# Side-chain replacements in a minibinder for an Alicyclobacillus DinB family protein

Target, a DinB family protein from Alicyclobacillus: MNDVQQFVQHWWSHRQVLSELLQAIPEDKADFRPWEKAMSVTELAMHIASSAYKFVDSVANGRFEPGWDRPQAETLADARRILDEYTTKTRARLESLTPANLTDIVDGQAVFGFSAPGSVFLASALDHEIHHKGQLFVYARMAGAESVPFFSKR

Starting minibinder: SKKEIVKELLVDLIDKLIKLVKDNKDSDDPFYIAFSGSDLLKDFQDAVKEKTGIDNYDKDKLINMYAKLFKEIMEGVDDKKVKKYYLQEIGKII

A model of the two together, with the target as the first chain:
């Protein structure tokens, strides 16, 4: 299994849990925030989905462009649907990567102010997703989820 | 003039970036400032096009200038020094 396939499996083990976690949150808690200035449940889910795609698409293109599309979700049903859409396209984009995408320098100037091998940005993308997924576990318990999944899939 | 509009838009961008960094020192999202700053850069580009019609400048030069500007703001370089220097630099690009 090459390094791209290894990364996809590692990312997938966390993304599956993210999807299950969002399903565990009560339907009436779409707007729940643990404190006044925090992201809501749906805002956090949309942030994870769109940022992961931004990282992967930028690595595939060899550069980060200014800005990115941030989806909005009013309900948990919408957030779950949009997460599924982003999961599908992010996985497809990841699977399209070549070994060169991992080793070649990706221009990150417009977003991060530096450039690095694609593998560095992919590692950052997964770190970022895992970081926020950890937050979402706390959100779920505070919002009244009866149970939560294990933190990763095998 | 178009040049004065571009300079006013750059001051607005710089002010927003300074505020973004100042207000979010304690953010739980390690990339929040970077992502939000990138949106502000995109907004600046869109505003330049909307207000002046200028769209033919070298995008890479602007992005490189932005990357330096962003780094200096993150490092806490004096606001007046940043504005003075980058108001000169933008004229070489747009």
């Amino acid at each position: 299994m090459n390094d791209v396939q290894q990364f996809v499996q590692h990312w997938w083990s966390h993304r599956q849990v993210l999807s299950e976690l969002l399903q565990a949150i009560p339907e009436d808690k779409a707007d729940f925030r643990p404190w006044e200035k925090a992201m809501s449940v749906t805002e956090l889910a949309m942030h994870i989905a769109s940022s992961a795609y931004k990282f992967v698409d930028s690595v595939a293109n060899g550069r980060f462009e200014p800005g990115w599309d941030r989806p909005q979700a009013e309900t948990l049903a919408d957030a779950r649907r949009i997460l599924d859409e982003y999961t599908t396209k992010t996985r497809a984009r990841l699977e399209s990567l070549t070994p060169a995408n991992l080793t070649d320098i990706v221009d990150g100037q417009a977003v991060f102010g530096f450039s690095a091998p694609g593998s560095v940005f992919l590692a950052s993308a997964l770190d970022h997703e895992i970081h926020h997924k950890g937050q979402l576990f706390v959100y779920a318990r505070m919002a009244g989820a009866e149970s939560v999944p294990f933190f990763s899939k095998r | 003039s178009k040049k004065e509009i571009v300079k006013e838009l750059l001051v607005d961008l710089i002010d927003k970036l300074i505020k973004l960094v100042k207000d979010n020192k304690d953010s739980d999202d390690p990339f929040y400032i970077a992502f939000s700053g990138s949106d502000l850069l995109k907004d600046f580009q869109d505003a330049v096009k909307e207000k002046t019609g200028i769209d033919n400048y070298d995008k890479d030069k602007l992005i490189n200038m932005y990357a330096k500007l962003f780094k200096e703001i993150m490092e806490g370089v004096d606001d007046k020094k940043v504005k003075k220097y980058y108001l000169q630099e933008i004229g070489k690009i747009i």

All structures and binding changes described here are computational predictions, not measurements.

## Asp29→Glu

Replacing the binder's Asp29 with Glu leaves predicted affinity about the same. From a loop just before helix 2, Asp29 hydrogen-bonds to the target's His47, His128 and His132. The longer Glu keeps the last two partners but loses His47, while the binder's Asp39 gains a hydrogen bond to the target backbone at Trp68. The histidine cluster seems to accept either carboxylate, and the starting design remains the running best.

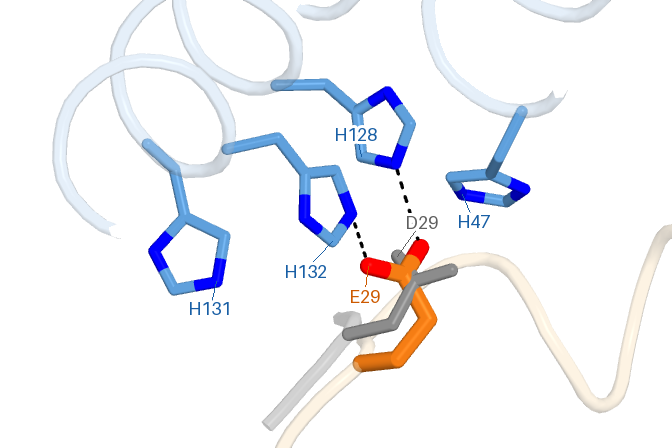
Asp29→Glu beside the target's His47, His128, His131 and His132, with the old side chain gray, the new one orange and target residues blue. Only one of the repeated predictions is pictured each time, with dashes for its possible hydrogen bonds; a bond that most other predictions lack is treated as absent in the text.

## Lys42→Gly

With Lys42→Gly, predicted affinity decreases sharply. Lys42, in the binder's helix 2, rests against Pro66 in a target loop, a contact suited to the hydrocarbon portion of lysine. Glycine hardly reaches the ring, and the binder's Ser38 loses its hydrogen bond to the target backbone at Ala110. Lost packing and glycine's low helix propensity may both contribute. Lys42 stays.

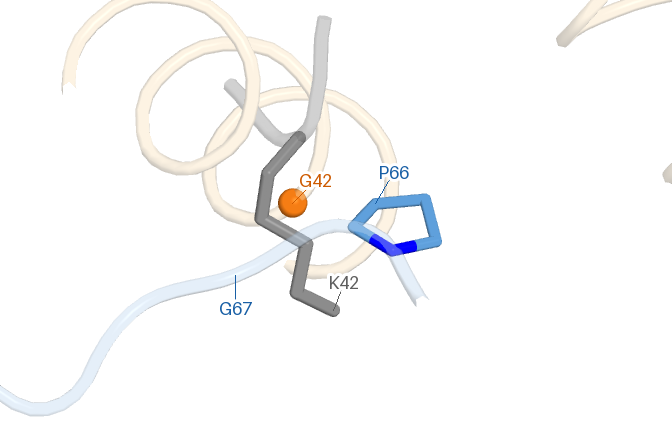
Lys42→Gly with the target's Pro66 and Gly67.

## Phe35→Ile/Lys71→Leu

The Phe35→Ile/Lys71→Leu variant is predicted to weaken binding greatly and is set aside. Phe35 projects from helix 2 into a largely hydrophobic pocket lined by the target's His47, Ser51, Phe55, Trp68, Val111 and Phe112. Ile retains only Trp68, and the binder's Ser38 loses its hydrogen bonds to the target's Gly67. Position 71, in helix 3, makes no lasting contact with either side chain. The missing aromatic ring is the likelier cause, although neither replacement is tested alone.

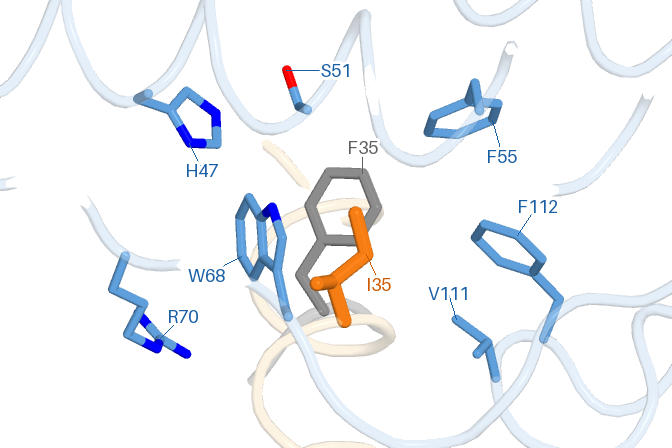
Phe35→Ile among the target's His47, Ser51, Phe55, Trp68, Arg70, Val111 and Phe112.

## Ser36→Phe/Ser38→Trp

Two helix 2 replacements, Ser36→Phe/Ser38→Trp, are predicted to impair binding severely. Ser36 only grazes the target's Arg70, but Ser38 fits closely between two target loops, hydrogen-bonding to the backbone at Gly67 and Ala110 and touching Val111. Tryptophan plausibly needs more room than this site offers. The variant cannot be placed reliably on the target, so its contacts are unknown, and both serines are retained.

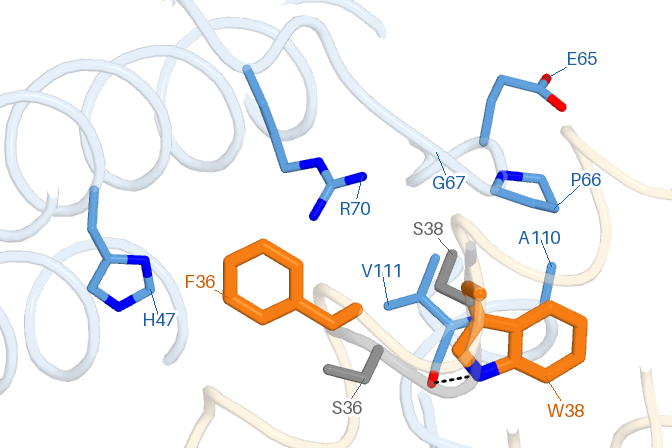
Ser36→Phe/Ser38→Trp with the target's His47, Glu65, Pro66, Gly67, Arg70, Ala110 and Val111.

## Leu41→Thr

Predicted affinity decreases when Leu41 in helix 2 becomes Thr. Leucine lays a nonpolar surface against the target's Pro66, which the shorter, more polar threonine scarcely meets. Farther away, the binder's Tyr32 gains contacts with the target's His47 and Trp68, while its Asp28 loses a backbone hydrogen bond to the target's His131. Leucine's shape appears to suit this position better, and it is kept.

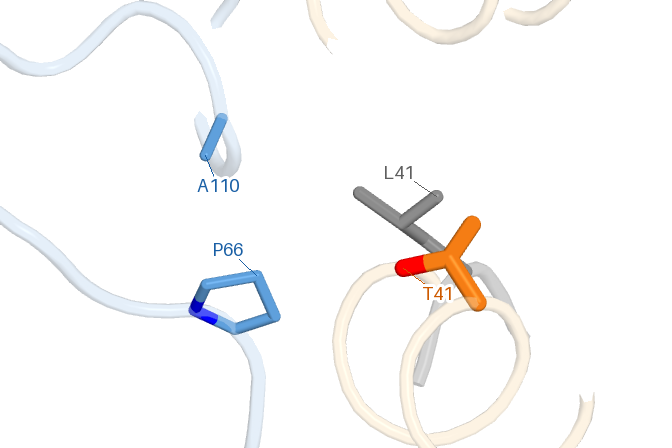
Leu41→Thr near the target's Pro66 and Ala110.

## Ser38→Gln/Asp60→Asn

Ser38→Gln/Asp60→Asn is far inferior to the running best by the score and is discarded. Glutamine can form hydrogen bonds, but it is much longer than the serine tucked against the target's Gly67 and Ala110. In helix 3, Asn removes the charge with which Asp60 forms a salt bridge to the target's Arg63. No dependable binding arrangement emerges, and either replacement could be responsible.

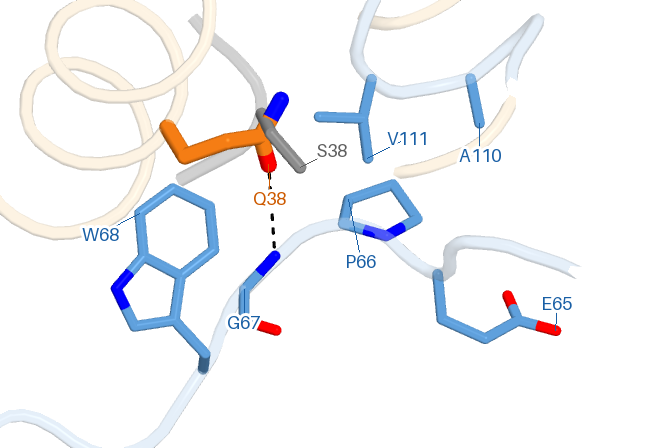
Ser38→Gln with the target's Glu65, Pro66, Gly67, Trp68, Ala110 and Val111.

## Asp29→Glu/Gln45→Glu

Combining Asp29→Glu/Gln45→Glu produces a large decrease in predicted affinity, and the pair is dropped. Glu29 again bonds to the target's His128 and His132 but not His47. Position 45, in helix 2, only brushes the target's Pro66 as either Gln or Glu, and the binder's Ser38 loses its bond to the target's Ala110.

Since Asp29→Glu alone is neutral, suspicion falls on Glu45 or on the combination. A negative charge may be unwelcome near the nonpolar Pro66 and its acidic neighbor Glu65, though the contacts do not establish this.

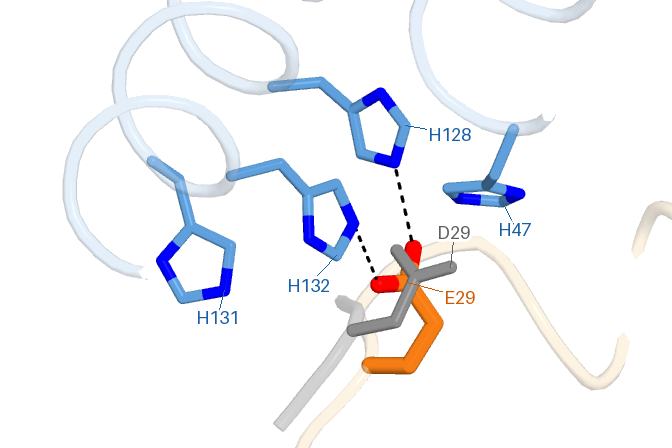
Asp29→Glu with the target's His47, His128, His131 and His132.

## Ser38→Asn/Leu41→Asp

The Ser38→Asn/Leu41→Asp variant is predicted to weaken binding substantially. Asn enlarges the binder side chain beside the target's Gly67 and Ala110, and Asp puts a carboxylate where leucine covers the target's Pro66. Crowding and the cost of burying a charge are both plausible, but the modelled complex is too uncertain to distinguish them. Neither replacement is carried forward.

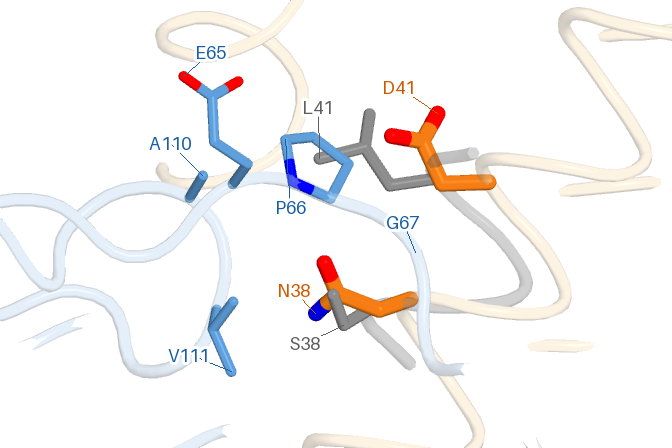
Ser38→Asn/Leu41→Asp with the target's Glu65, Pro66, Gly67, Ala110 and Val111.

## Leu41→Ile

Exchanging Leu41 for its isomer Ile is predicted to impair binding greatly. Ile still contacts the target's Pro66, but the binder's Ser38 loses its hydrogen bond to the target's Ala110, and the binder's Ile63 parts from the target's Gln109. Like Thr, Ile branches at the β-carbon, which may alter how helix 2 seats against the target. Hydrophobicity alone seems insufficient, though the contacts do not explain why Ile fares worse than Thr. Leu41 remains.

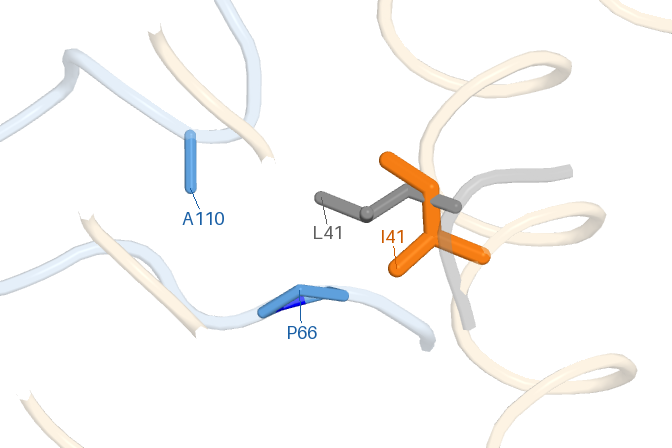
Leu41→Ile near the target's Pro66 and Ala110.

## Ser38→Leu/Lys42→Glu

Predicted affinity decreases steeply with Ser38→Leu/Lys42→Glu, leaving the running best unchanged. Leucine adds bulk and removes the hydroxyl beside the target's Gly67 and Ala110, while Glu reverses the charge next to the target's Pro66. The binder's position on the target is again unresolved. Every variant that enlarges Ser38 shares this result, which suggests a tight size limit, although each also carries a second replacement.

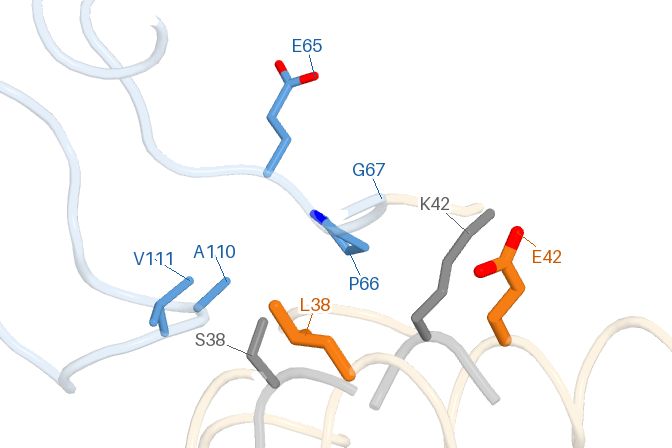
Ser38→Leu/Lys42→Glu with the target's Glu65, Pro66, Gly67, Ala110 and Val111.

## Gln45→Met

Gln45→Met is predicted to strengthen binding and becomes the running best. Where glutamine only skims the target's Pro66, the flexible, nonpolar methionine settles against it, joining Leu41 and Lys42 along helix 2. The binder's Tyr32 also gains the target's His47 and Trp68, and its Phe35 gains Lys54, while the binder's Asp28, Asp29 and Pro30 give up some histidine contacts. Similar distant shifts accompany the unfavorable Leu41→Thr, so fuller coverage of Pro66 is the more convincing explanation.

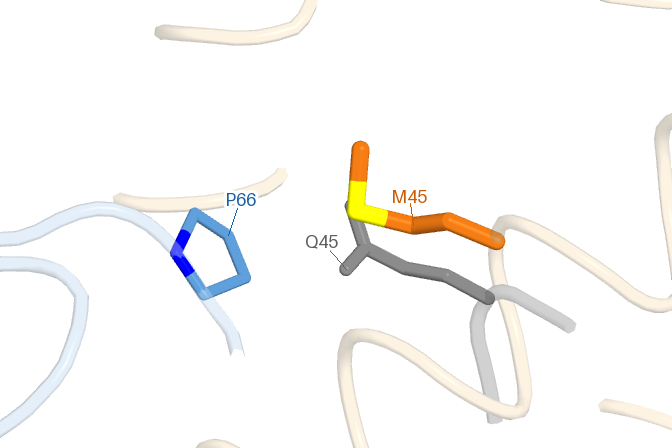
Gln45→Met beside the target's Pro66.

## Asp39→Ser/Asp79→Glu

Adding Asp39→Ser/Asp79→Glu to the Met45 design increases predicted affinity, and both replacements enter the running best. Asp39, in helix 2, touches the target's Gly67, hydrogen-bonds to the backbone at Trp68 and forms a salt bridge with Arg70. Serine keeps only the hydrogen bond. Position 79, in helix 4, has no persistent target contact before or after.

The contacts do not account for the gain. A neutral side chain may be easier to withdraw from water at position 39, but a contribution from Glu79 cannot be excluded. The salt bridge, at least, appears dispensable.

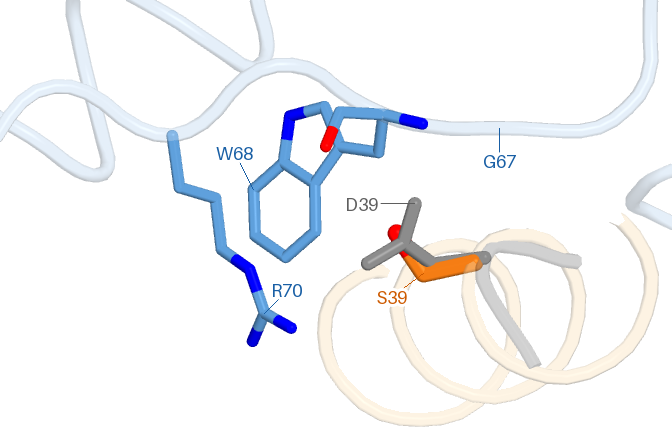
Asp39→Ser with the target's Gly67, Trp68 and Arg70.

## Ser39→Pro

Changing the new Ser39 to Pro is predicted to weaken binding markedly. The hydrogen bond to the target's Trp68 disappears, and proline only grazes Trp68 and Arg70. The binder's Tyr32 also loses Trp68, and its Phe35 loses the target's Phe64 and Val111, despite new bonds from the binder's Asp28 to the target's His131 and Gln135. Proline lacks the backbone NH that a helix relies on, so it probably distorts helix 2 and unsettles the aromatic residues. Ser39 is retained.

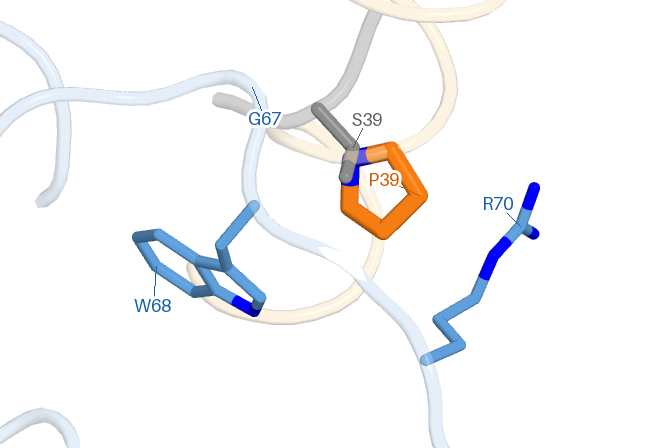
Ser39→Pro with the target's Gly67, Trp68 and Arg70.

## Ile63→Trp/Ala67→Ser

The helix 3 variant Ile63→Trp/Ala67→Ser is inferior by the score and is not adopted. Ile63 spans two target loops, contacting Pro66, Gln109 and Ala110, whereas the larger Trp loses Gln109. Position 67 stays only marginally in touch with the target's Gln109 and Gly113. The binder's Ser38 loses its bond to the target's Ala110, and the binder's Asp60 comes close to the like-charged target Asp107. The bulky ring may displace the binder, though its effect is not separated from that of Ser67.

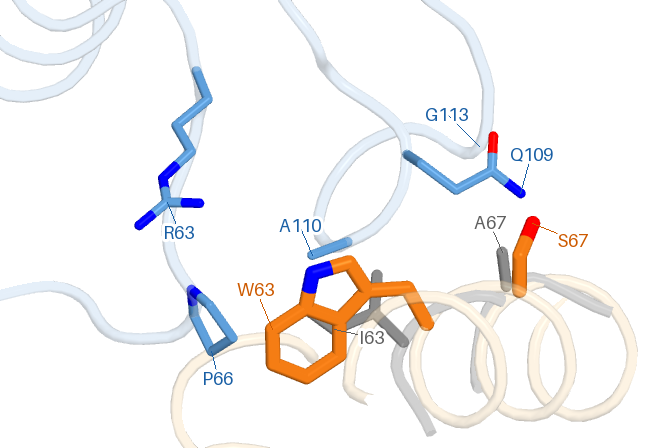
Ile63→Trp/Ala67→Ser with the target's Arg63, Pro66, Gln109, Ala110 and Gly113.

## Ile90→Leu

With Ile90→Leu, predicted affinity is essentially unchanged, and the running best stands. Neither isomer at this helix 4 position maintains contact with the target. The binder's Ser39 loses its hydrogen bond to the target's Trp68 at no evident cost, which suggests that the penalty for Pro39 involves more than that bond.

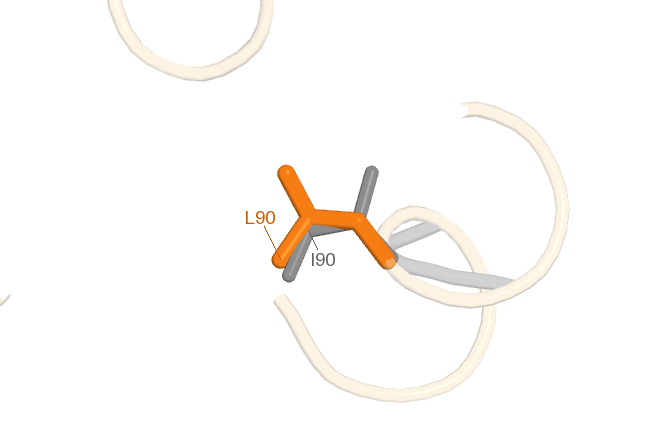
Ile90→Leu, with no target residue close enough to be drawn.

## Phe31→Leu/Phe35→Tyr

Phe31→Leu/Phe35→Tyr is predicted to impair binding heavily, so both helix 2 phenylalanines stay. Phe31 contacts the target's Phe55, Phe112, Ser124 and His128, of which Leu keeps only Phe55 and His128. Tyr35 occupies much the same pocket as Phe35, gaining the target's His47 but losing Lys54 and Phe64, while the binder's Tyr32 loses the target's His47 and Trp68. Reduced aromatic surface at 31 and an awkwardly placed hydroxyl at 35 could each contribute.

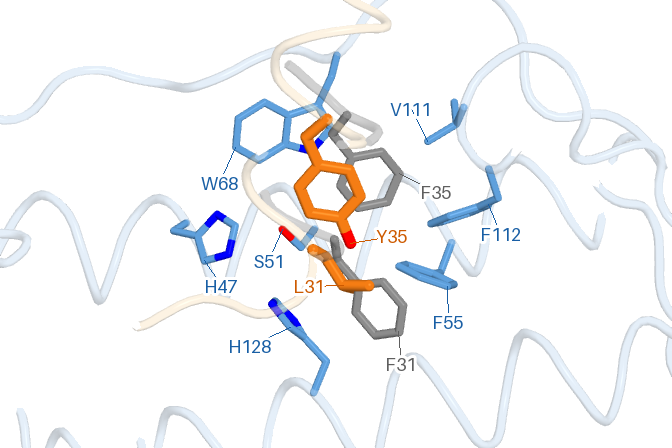
Phe31→Leu/Phe35→Tyr among the target's His47, Ser51, Phe55, Trp68, Val111, Phe112 and His128.

## What the target asks of a binder

The best design overall carries Asp39→Ser/Gln45→Met/Asp79→Glu. Its interface is modelled with confidence, and its predicted binding is much stronger than that of the starting design.

Final minibinder: SKKEIVKELLVDLIDKLIKLVKDNKDSDDPFYIAFSGSSLLKDFMDAVKEKTGIDNYDKDKLINMYAKLFKEIMEGVDEKKVKKYYLQEIGKII

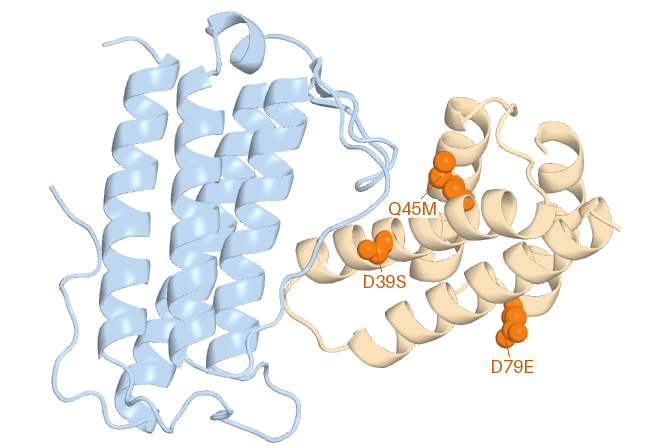
The final complex, with the target pale blue, the binder pale orange and side chains that differ from the start as orange spheres.

The predictions favor an interface carried mainly by binder helix 2. Phenylalanines at 31 and 35 suit the hydrophobic surface around the target's Phe55 and Phe112, with Tyr32 against the target's His47 and Trp68. A small serine at 38 fits between the target's Gly67 and Ala110, and serine serves at 39 without a salt bridge. The target's Pro66 is best covered by nonpolar side-chain surface from Leu41, Lys42, Met45 and Ile63, with Met45 providing the only gain traced to a single replacement. At the margins, either Asp or Glu at 29 suits the target's histidine cluster, and Asp60 pairs with the target's Arg63.

The predictions disfavor β-branched residues at 41, glycine at 42 and proline at 39. On the less direct evidence of paired replacements, they also argue against larger residues at 38 or 63, departures from phenylalanine at 31 and 35, and acidic side chains around the target's Pro66.